Interviewer: The target is the bacterial addiction module toxin RelE: MLKPIIWIGSSLKDLKEFPKEVQREFGYALCQAQMNKKHHRTNPLKGFDGVMEIVSDYDKDTYRGIYTYKLGVNIYVLHTFKKKSKKGIKTPKEEIEVIKQRLKRAKEIAEGK

The starting binder is this antibody Fv: VH: QVQLVQSGAEVKKPGASVKVSCKASGYGVEYFEIHWVRQAPGQGLEWIGKILRGNGDTHFNQKFEDRATLTVDRSTSTVYMELSSLRSEDTAVYYCAKQFVFTEMYWGQGTTVTVSS VL: DIQMTQSPSSLSASVGDRVTITCRTSGNIFNHLAWYQQKPGKAPKLLIYNADILADAVPSRFSGSGSGTDYTLTISSLQPEDFATYYCQHNLGHDYTFGGGTKVEIK

Co-folded model of the target and the binder:
């Protein structure tokens, strides 16, 4: 059974600004998540329980998509963002704060609020 | 290309069944949802159900749950919608439409099904 | 089990008019709402998805707004090719329900 996707904040709008190839790779990864499967370009996000990161490289940039899979019956897409390669591997602190805020919102939705 | 091709028009008598095909192709075909929507003459759009091509998982509008069947033939990249126990009010144009996760939905050309005595 | 009410069922307008169509739901659908345009004898065409995202190749005079249970399609300056029937559709979970439609006719 496919888990529905709920897009938190601007996550879908931001994703639609990415190159089409990145959008397509995110789509494959999210569809597999809906089927309780792991796409090969996804990894657990350090510091979070039940949160995964999709990584897509395109034209010298890295695009990241952050989703949950452990909040009830839904997949929640928390954040999608571009990270330039020269900033290293770590997720910037400002993006982590967005993820924290939106994870709190996803938990509220899952609890019926 | 992102083209959906549906089978041709059907004329059926009340009590019969109809099976409409929808051939969908494209990259990542197993991830497409195929939706079925109908429109009776002069009426609005009515969602029938959907099927995920990759695993055959289905969901239906409650109105059609006991009469509609959706199947996929992966070898031909074709989805089938079968509606049984036809009535005159099932006369409509039947559309298939494909959707990939969050992308735009693409519609087939429609298949006219006429149910008459 | 989310019910939808689309209004008005029809309207008459002139070229250049601002047109507003509304869709209300019985429960929060978290912006999982689409707007479609349909002309006689043609398949529906997606205009807006996720409440406010313009579909590819759709003119910017179309816009979507709203949240929660109240959603609006706006045509800022009606053009001759915009005379059509418009449908909202929610798509939260596995429930894909269309509104009753709004026929936009030339005045």
């Amino acid at each position: 059974m496919l888990k529905p996707i709920i897009w938190i904040g601007s996550s879908l709008k931001d994703l639609k600004e990415f190159p089409k190839e990145v959008q397509r790779e995110f789509g494959y990864a999210l569809c597999q998540a809906q089927m309780n499967k792991k796409h090969h370009r996804t990894n657990p996000l350090k510091g979070f329980d039940g949160v995964m990161e999709i990584v897509s490289d395109y034209d010298k940039d890295t695009y990241r998509g952050i989703y949950t899979y452990k909040l009830g019956v839904n997949i929640y897409v928390l954040h999608t963002f571009k990270k330039k390669s020269k900033k290293g591997i770590k997720t910037p602190k400002e993006e982590i704060e967005v993820i924290k805020q939106r994870l709190k919102r996803a938990k509220e939705i899952a609890e019926g609020k | 290309q992102v083209q959906l091709v549906q089978s041709g028009a059907e004329v059926k008598k009340p009590g019969a069944s109809v099976k409409v095909s929808c051939k969908a192709s494209g990259y990542g075909v197993e991830y497409f949802e195929i939706h079925w929507v109908r429109q009776a003459p002069g009426q609005g759009l009515e969602w029938i159900g959907k099927i995920l091509r990759g695993n055959g998982d289905t969901h239906f509008n409650q109105k059609f749950e006991d009469r509609a069947t959706l199947t996929v033939d992966r070898s031909t990249s074709t989805v089938y919608m079968e509606l049984s126990s036809l009535r005159s009010e099932d006369t409509a144009v039947y559309y298939c439409a494909k959707q990939f996760v969050f992308t735009e939905m693409y519609w087939g050309q429609g298949t006219t099904v006429t149910v008459s005595s | 089990d989310i019910q939808m009410t689309q209004s008005p069922s029809s309207l008459s307008a002139s070229v250049g008019d601002r047109v507003t169509i509304t869709c209300r739901t019985s429960g929060n659908i978290f912006n999982h709402l689409a707007w479609y345009q349909q002309k006689p004898g043609k398949a529906p065409k997606l205009l807006i998805y996720n409440a406010d995202i313009l579909a590819d190749a759709v003119p910017s005079r179309f816009s979507g707004s709203g949240s929660g249970t109240d959603y609006t399609l706006t045509i800022s300056s009606l053009q001759p090719e915009d005379f059509a029937t418009y449908y909202c559709q929610h798509n939260l979970g596995h429930d894909y329900t269309f509104g009753g439609g709004t026929k936009v006719e030339i005045k």

How does it sit?

Designer: Every structure and outcome here is a prediction, with no binding measurement behind it. H: and L: mark the binder's heavy and light chains, unprefixed residues belong to the target, and numbering runs sequentially along each chain.

In CDR-H3, H:Phe102 nestles among Trp7, Leu12, Leu15, Gln23 and Gly27. H:Phe100, H:Val101 and CDR-H1 lie along the helix carrying Gly27, Tyr28 and Cys31, while CDR-H2 reaches Met1, Leu2 and Met35. The light chain meets the strand around Ile6, with hydrogen bonds from L:His32 and L:His94 to the backbones of Ile5 and Leu2. CDR-L2 covers Leu12 and Lys13.

Interviewer: The first round is H:T103G/L:F30Y. H:Thr103 in CDR-H3 has no lasting target contact, and L:Phe30 in CDR-L1 rests against Ile109. What happens?

Designer: Predicted binding is stronger, so this becomes the current lead. L:Tyr30 touches both Ile6 and Ile109. H:Gly103 makes no steady contact, but neighbouring H:Glu104 gains a salt bridge to Lys16. Meanwhile H:Tyr31 loses its hydrogen bond to Gln32, and H:Phe100 leaves Arg24 and Gly27. Glycine may let the loop settle differently, though neither change can be credited alone.

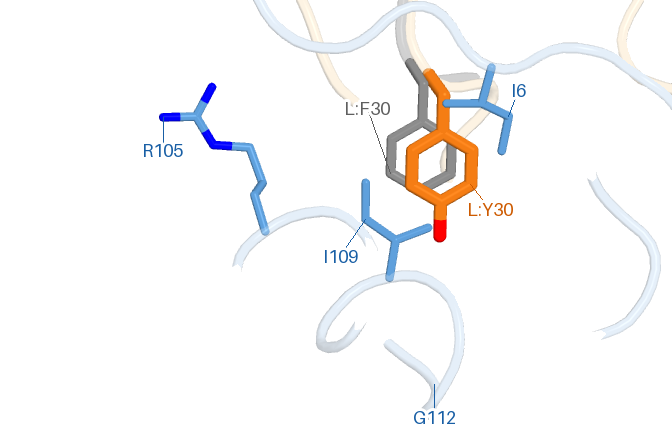
L:F30Y beside Ile6, Arg105 and Ile109, with the old side chain gray, the new one orange and target residues blue. These views use one predicted model apiece and draw its polar contacts as dashes; a bond that most other predictions lack is treated as absent in the text.

Interviewer: What about L:D52E, in CDR-L2, where the aspartate forms a salt bridge with Lys13?

Designer: It performs about the same in silico, and the lead stays. The longer glutamate only grazes Lys13, which suggests that this salt bridge contributes little.

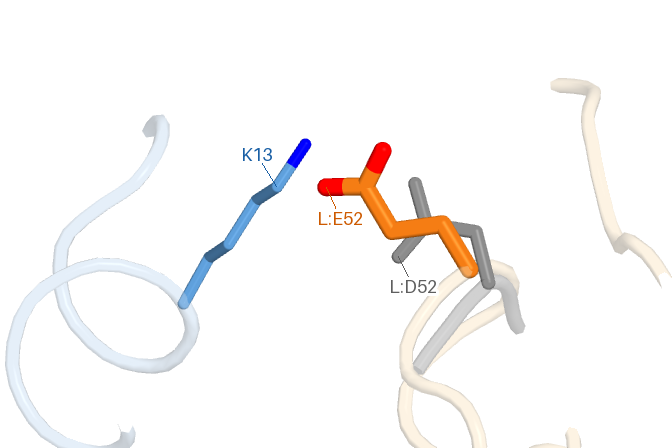
L:D52E beside Lys13.

Interviewer: Next is H:E30Q/H:V101L/L:Y30R/L:Y49D. H:Glu30 has no steady partner, H:Val101 touches Ile5 and Gly27, L:Tyr30 meets Ile6 and Ile109, and framework residue L:Tyr49 brushes Leu12 and Lys16.

Designer: Predicted binding is far weaker, and the changes are dropped. The binder cannot be placed reliably, so there are no new contacts to interpret. Leucine might crowd the helix, or the new charges might suit nonpolar neighbours poorly, but the causes cannot be separated.

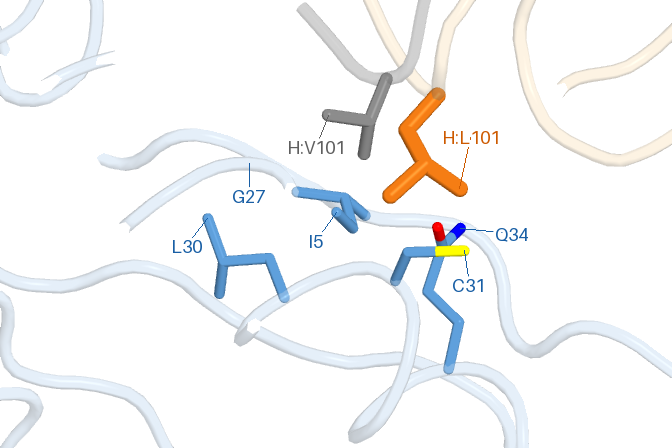
H:V101L laid onto the earlier design's pose, near Ile5, Gly27, Leu30 and Cys31.

Interviewer: And L:Y49H alone, replacing that tyrosine at the edge of Leu12 and Lys16?

Designer: It underperforms the current lead in silico. Histidine keeps only a faint touch on Lys16, and L:His32 loses Ile6. The larger ring may help seat the light chain, despite its slight direct contact.

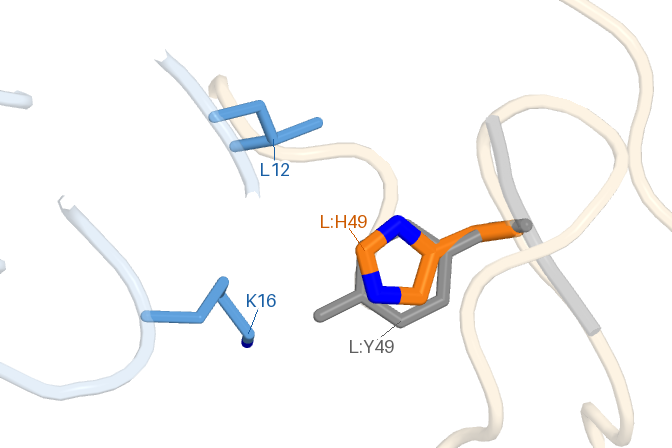
L:Y49H with Leu12 and Lys16.

Interviewer: H:Y31F/L:I53D changes a CDR-H1 tyrosine lying against Tyr28 and Cys31, and a CDR-L2 isoleucine against Leu12 and Lys13. How does that fare?

Designer: It underperforms by a wide margin in silico, with no trustworthy placement. I suspect the cost of putting a charge against Leu12, even with Lys13 nearby, but the missing tyrosine hydroxyl could matter too.

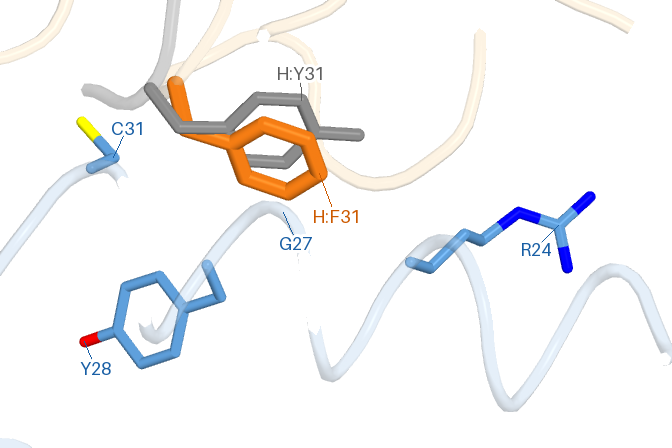
H:Y31F near Arg24, Gly27, Tyr28 and Cys31.

Interviewer: What does H:R53I do? That CDR-H2 arginine has no stable contact with the target.

Designer: It strengthens predicted binding and is carried forward. Isoleucine has no stable contact either, but H:Tyr31 now touches Gln32, H:Glu33 hydrogen-bonds to the Leu2 backbone, and H:Asp57 meets Met1. The benefit looks indirect, perhaps through the loop's shape or charge.

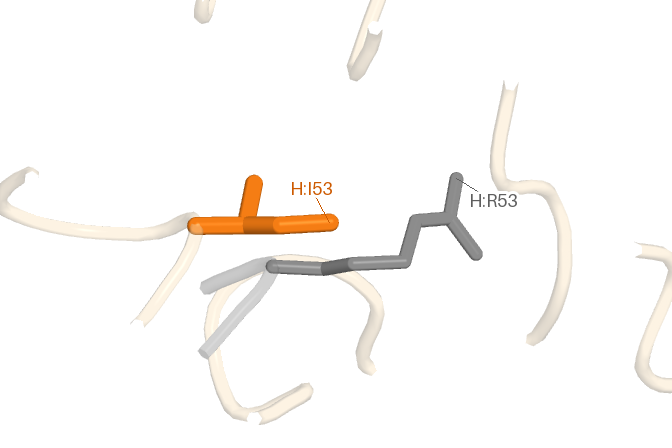
H:R53I, with no target residue close enough to draw.

Interviewer: Then comes L:I53P, at the isoleucine covering Leu12 and Lys13.

Designer: Predicted binding is much weaker. Proline loses Leu12 and scarcely reaches Lys13, although L:Tyr49 gains contact with Lys16. Uncovering the leucine is a likely cost, and proline may also distort the loop's backbone.

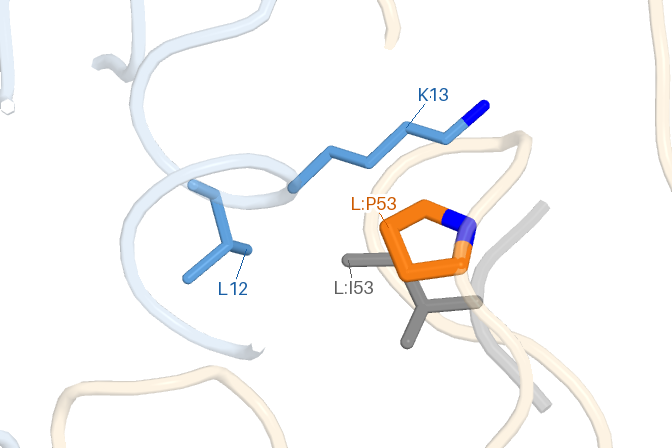
L:I53P beside Leu12 and Lys13.

Interviewer: How about H:F100W? In the current lead, this CDR-H3 phenylalanine has no consistent target contact.

Designer: Tryptophan outperforms it in silico and joins the lead. It lies against Gly27, Tyr28 and Cys31. Glycine leaves an open patch on a helix, and the broader ring plausibly covers surface that phenylalanine cannot hold.

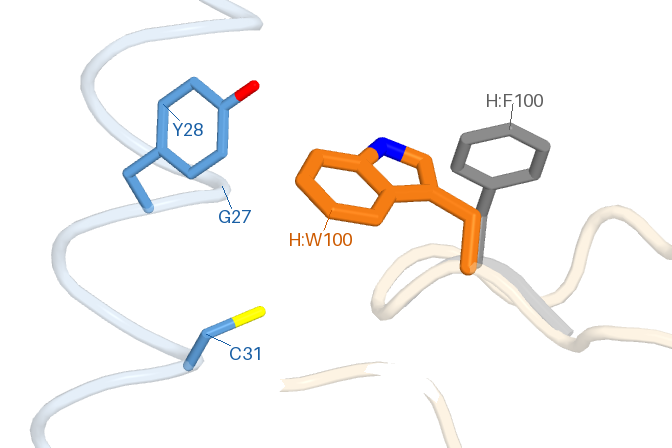
H:F100W with Gly27, Tyr28 and Cys31.

Interviewer: The next round is H:E33Q/H:W100E/H:V101L/L:G93P. H:Glu33 touches Met1 and Leu2, H:Trp100 covers that helix patch, H:Val101 meets Gly27 and Cys31, and L:Gly93 in CDR-L3 skims Pro4.

Designer: The set underperforms heavily in silico, and the binder shifts. H:Gln33 now meets Cys31, H:Glu100 pairs with Arg24, H:Leu101 touches Leu15, and L:Pro93 reaches Leu2 and Gln34. The H:Glu104 salt bridge to Lys16 disappears, as do H:Phe102's contact with Gly27 and H:Asp57's hydrogen bond to the Met1 backbone. The new contacts apparently cannot replace the old arrangement, though no single change can be blamed.

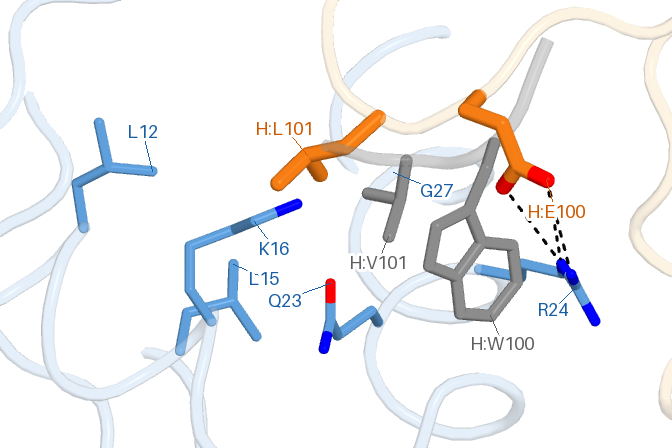
H:V101L and H:W100E near Leu15, Arg24 and Gly27, with the old binder laid onto the new pose.

Interviewer: Now H:E33T/H:L52F/H:N55M/H:G56S. H:Glu33 touches Met1 and Leu2. In CDR-H2, H:Leu52 touches Leu2, while H:Asn55 and H:Gly56 have no regular partners.

Designer: Predicted binding is stronger, and all four enter the current lead. H:Phe52 spans Leu2 and Met35, and H:Met55 also meets Met35. H:Thr33 and H:Ser56 make no steady contact. L:His32 gains Trp7, while some contacts with Gln32 and Met1 go. A larger nonpolar cover over Met35 is a reasonable explanation, but the changes are not tested separately.

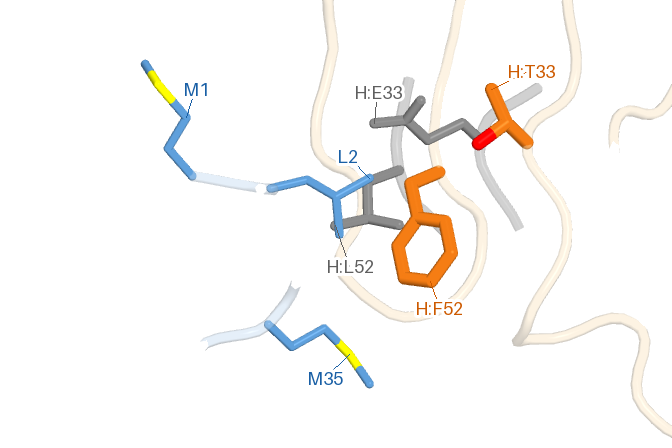
H:L52F and H:E33T with Met1, Leu2 and Met35.

Interviewer: What about H:F102H, at the ring surrounded by Trp7, Leu12, Leu15, Gln23 and Gly27?

Designer: Predicted binding weakens. Histidine hydrogen-bonds to Lys16 and the Gln23 backbone, but loses Leu12 and Gly27. The H:Glu104 salt bridge and L:His32's bond to Ile5 also go. This largely nonpolar pocket seems to value a hydrophobic ring over extra hydrogen bonds.

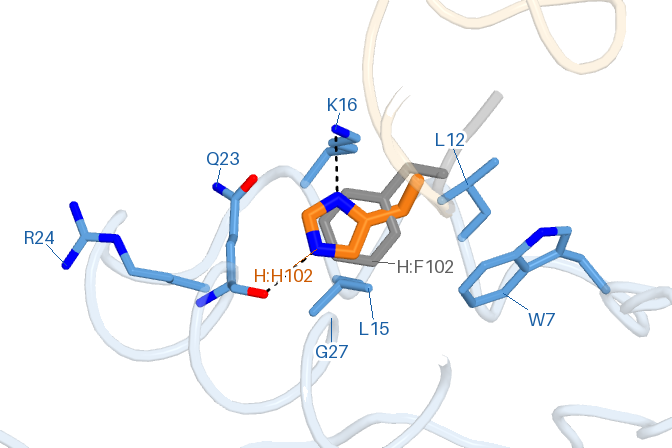
H:F102H among Trp7, Leu12, Leu15, Lys16 and Gln23.

Interviewer: In H:Y27F/L:Y49R, the heavy-chain tyrosine only brushes Tyr28, and the light-chain one now rests on Leu12. What is the result?

Designer: The pair underperforms in silico. H:Phe27 still brushes Tyr28, whereas L:Arg49 gives up Leu12 and brings a positive charge close to Lys16. L:His32's bond to Ile5 is lost too. Repulsion is a plausible cause, though the arginine is not tested alone.

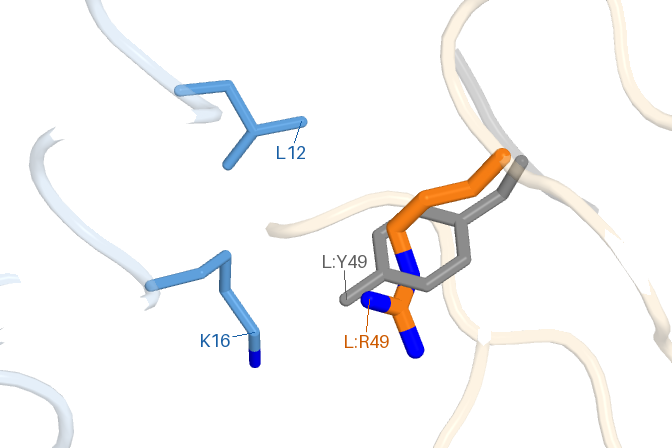
L:Y49R near Leu12 and Lys16.

Interviewer: And L:I53V, again where isoleucine meets Leu12 and Lys13?

Designer: Predicted binding is essentially unchanged, so isoleucine stays. Valine keeps both contacts, although L:His32 loses Trp7. A branched nonpolar side chain seems sufficient here, which fits the poor showing of proline and of the pair containing aspartate.

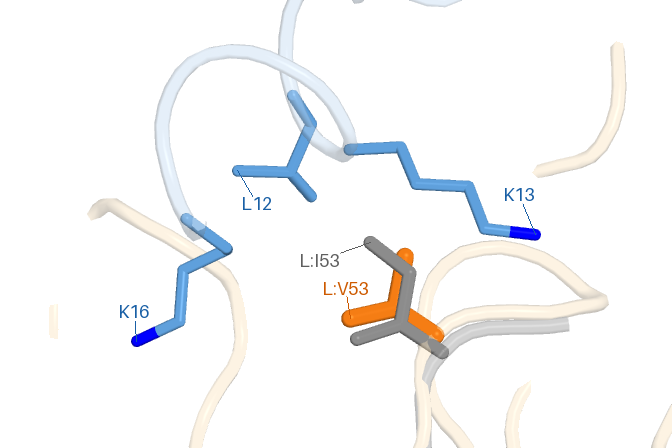
L:I53V with Leu12, Lys13 and Lys16.

Interviewer: H:Y27F/H:F102Y combines the position grazing Tyr28 with the ring in the Trp7, Leu12 and Leu15 pocket. How does it compare?

Designer: Its predicted binding is weaker than the current lead's. H:Phe27 still grazes Tyr28, and H:Tyr102 remains in the pocket, hydrogen-bonding to the Gln23 backbone. Other binder residues gain contacts with Cys31, Arg24 and Lys16, while L:His32 loses its Ile5 bond. As with histidine, burying a polar group may cost more than its hydrogen bond returns, although H:Y27F could contribute.

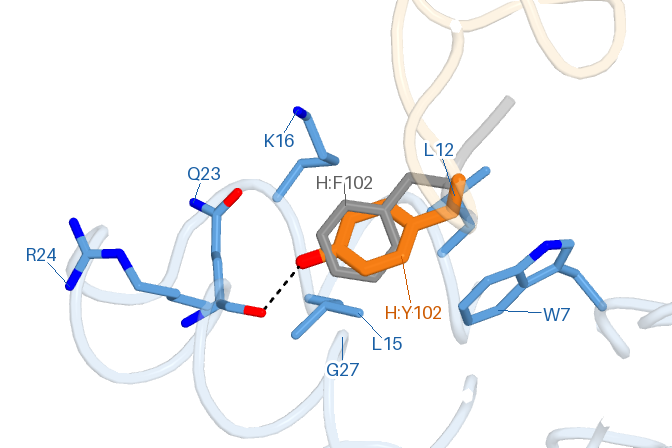
H:F102Y among Trp7, Leu12, Leu15, Lys16 and Gln23.

Interviewer: Next is H:G28D/H:D57N/H:E104Y/L:G93N. The heavy and light glycines skim Tyr28 and Pro4 respectively. H:Asp57 touches Met1 and Leu2 and bonds to the Leu2 backbone, and H:Glu104 pairs with Lys16.

Designer: Predicted binding is far weaker. H:Asp28 hydrogen-bonds to Tyr28, L:Asn93 meets Pro4, and L:Asp56 pairs with Lys20. However, H:Asn57 hardly reaches Met1, H:Tyr104 has no steady partner, and H:Phe102, L:His32 and L:His94 lose some contact. Removing the acids at H:57 and H:104 may release useful anchors, but their effects are not isolated.

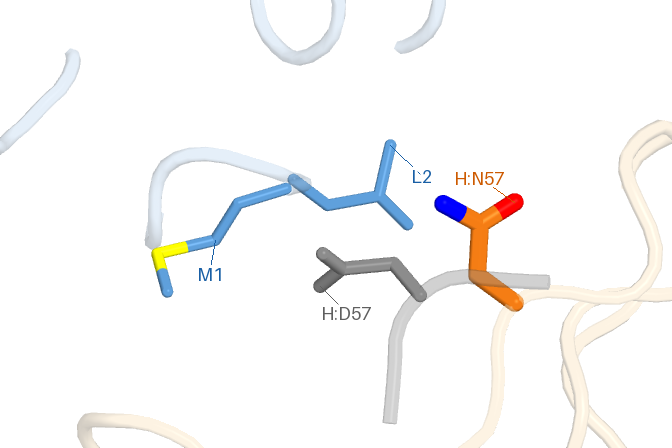
H:D57N beside Met1 and Leu2.

Interviewer: What happens with H:F52R, where phenylalanine spans Leu2 and Met35?

Designer: It comes out level in silico, and the lead is kept. Arginine retains Leu2 and exchanges Met35 for a hydrogen bond to Gln34. Its long carbon stem and polar tip may together compensate for the ring.

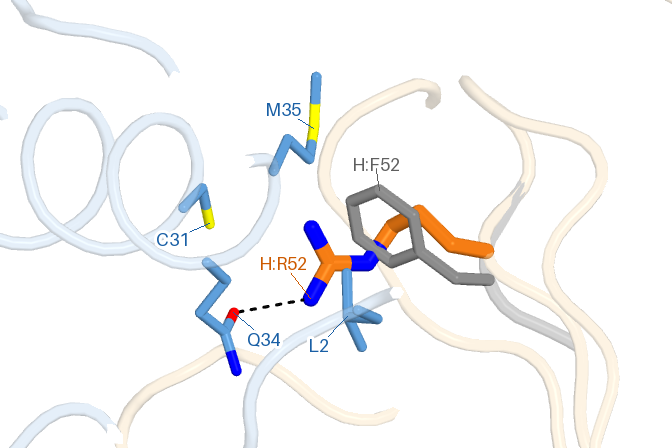
H:F52R near Leu2, Gln34 and Met35.

Interviewer: L:H32M replaces the CDR-L1 histidine that bonds to the Ile5 backbone and lies against Ile6 and Trp7. What follows?

Designer: Predicted binding stays about the same, so histidine remains. Methionine only brushes those residues, while L:Tyr30 gains Ile6, possibly compensating. This suggests that losing the Ile5 bond does not by itself explain the earlier setbacks.

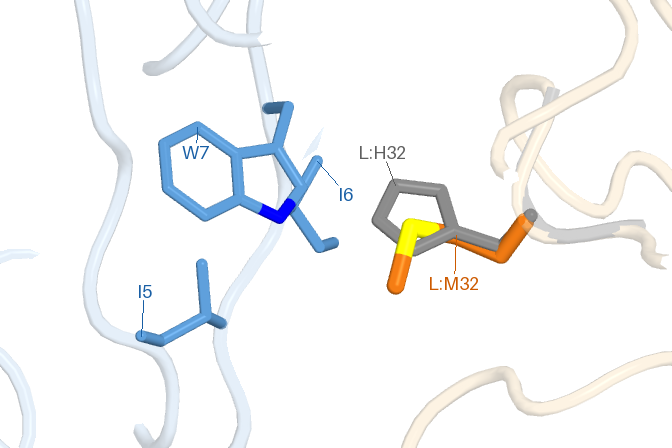
L:H32M beside Ile5, Ile6 and Trp7.

Interviewer: And H:D57E, at the aspartate touching Met1 and bonding to the Leu2 backbone?

Designer: It roughly matches the current lead in silico and is not adopted. Glutamate preserves the contacts with Met1 and Leu2, including the hydrogen bond, while L:His32 loses Trp7. The target's N-terminus seems to accommodate either length of acid.

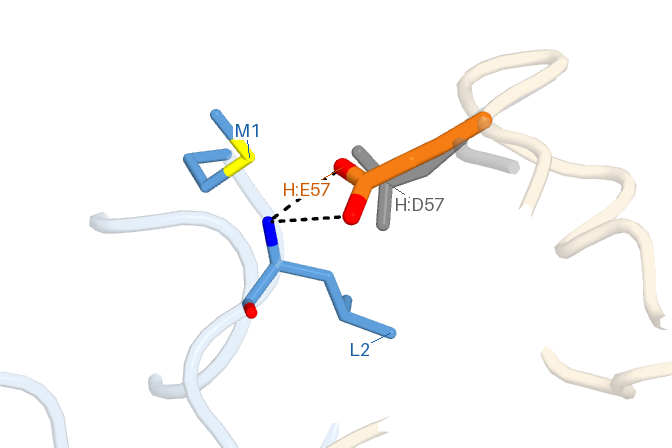
H:D57E with Met1 and Leu2.

Interviewer: Which design is best overall?

Designer: The one carrying H:E33T/H:L52F/H:R53I/H:N55M/H:G56S/H:F100W/H:T103G/L:F30Y. Its predicted binding is far stronger than the starting design's, and its interface is modelled with confidence. Its sequence is: VH: QVQLVQSGAEVKKPGASVKVSCKASGYGVEYFTIHWVRQAPGQGLEWIGKIFIGMSDTHFNQKFEDRATLTVDRSTSTVYMELSSLRSEDTAVYYCAKQWVFGEMYWGQGTTVTVSS VL: DIQMTQSPSSLSASVGDRVTITCRTSGNIYNHLAWYQQKPGKAPKLLIYNADILADAVPSRFSGSGSGTDYTLTISSLQPEDFATYYCQHNLGHDYTFGGGTKVEIK

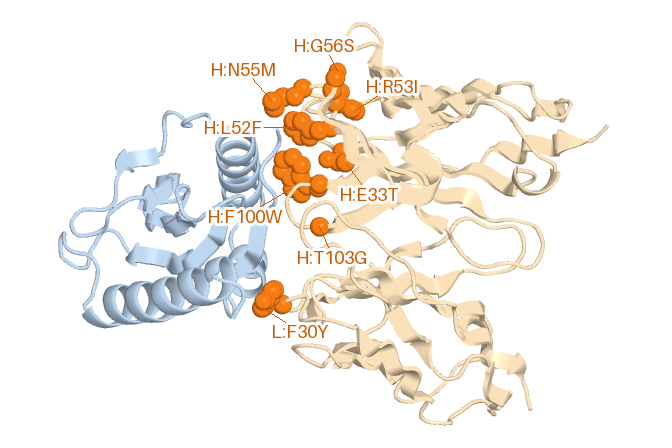
The whole final complex, with the target pale blue, the binder pale orange and side chains that differ from the start as orange spheres.

Interviewer: So what does this target want from a binder?

Designer: The predictions favor a nonpolar CDR-H3 core: phenylalanine at H:102 among Trp7, Leu12 and Leu15, with tryptophan at H:100 and the neighbouring H:Val101 over Gly27 and Cys31. Around Leu12, they favor isoleucine or valine at L:53 and tyrosine at L:49.

With less certainty, because the evidence comes from combined changes, they favor nonpolar cover of Leu2 and Met35 from H:52 and H:55, an acid at H:57 by the Leu2 backbone, glutamate at H:104 facing Lys16, and glycine at H:103 together with tyrosine at L:30. Isoleucine at H:53 helps without steady contact. Arginine at H:52, methionine at L:32 and glutamate at L:52 are tolerated.

They argue against polar rings at H:102, proline at L:53, histidine at L:49, and probably charges at either of those light-chain positions. Leucine at H:101 appears only in combinations that fare badly, so it remains suspect. On this surface, an added hydrogen bond or salt bridge is not expected to make up for disturbing the nonpolar core.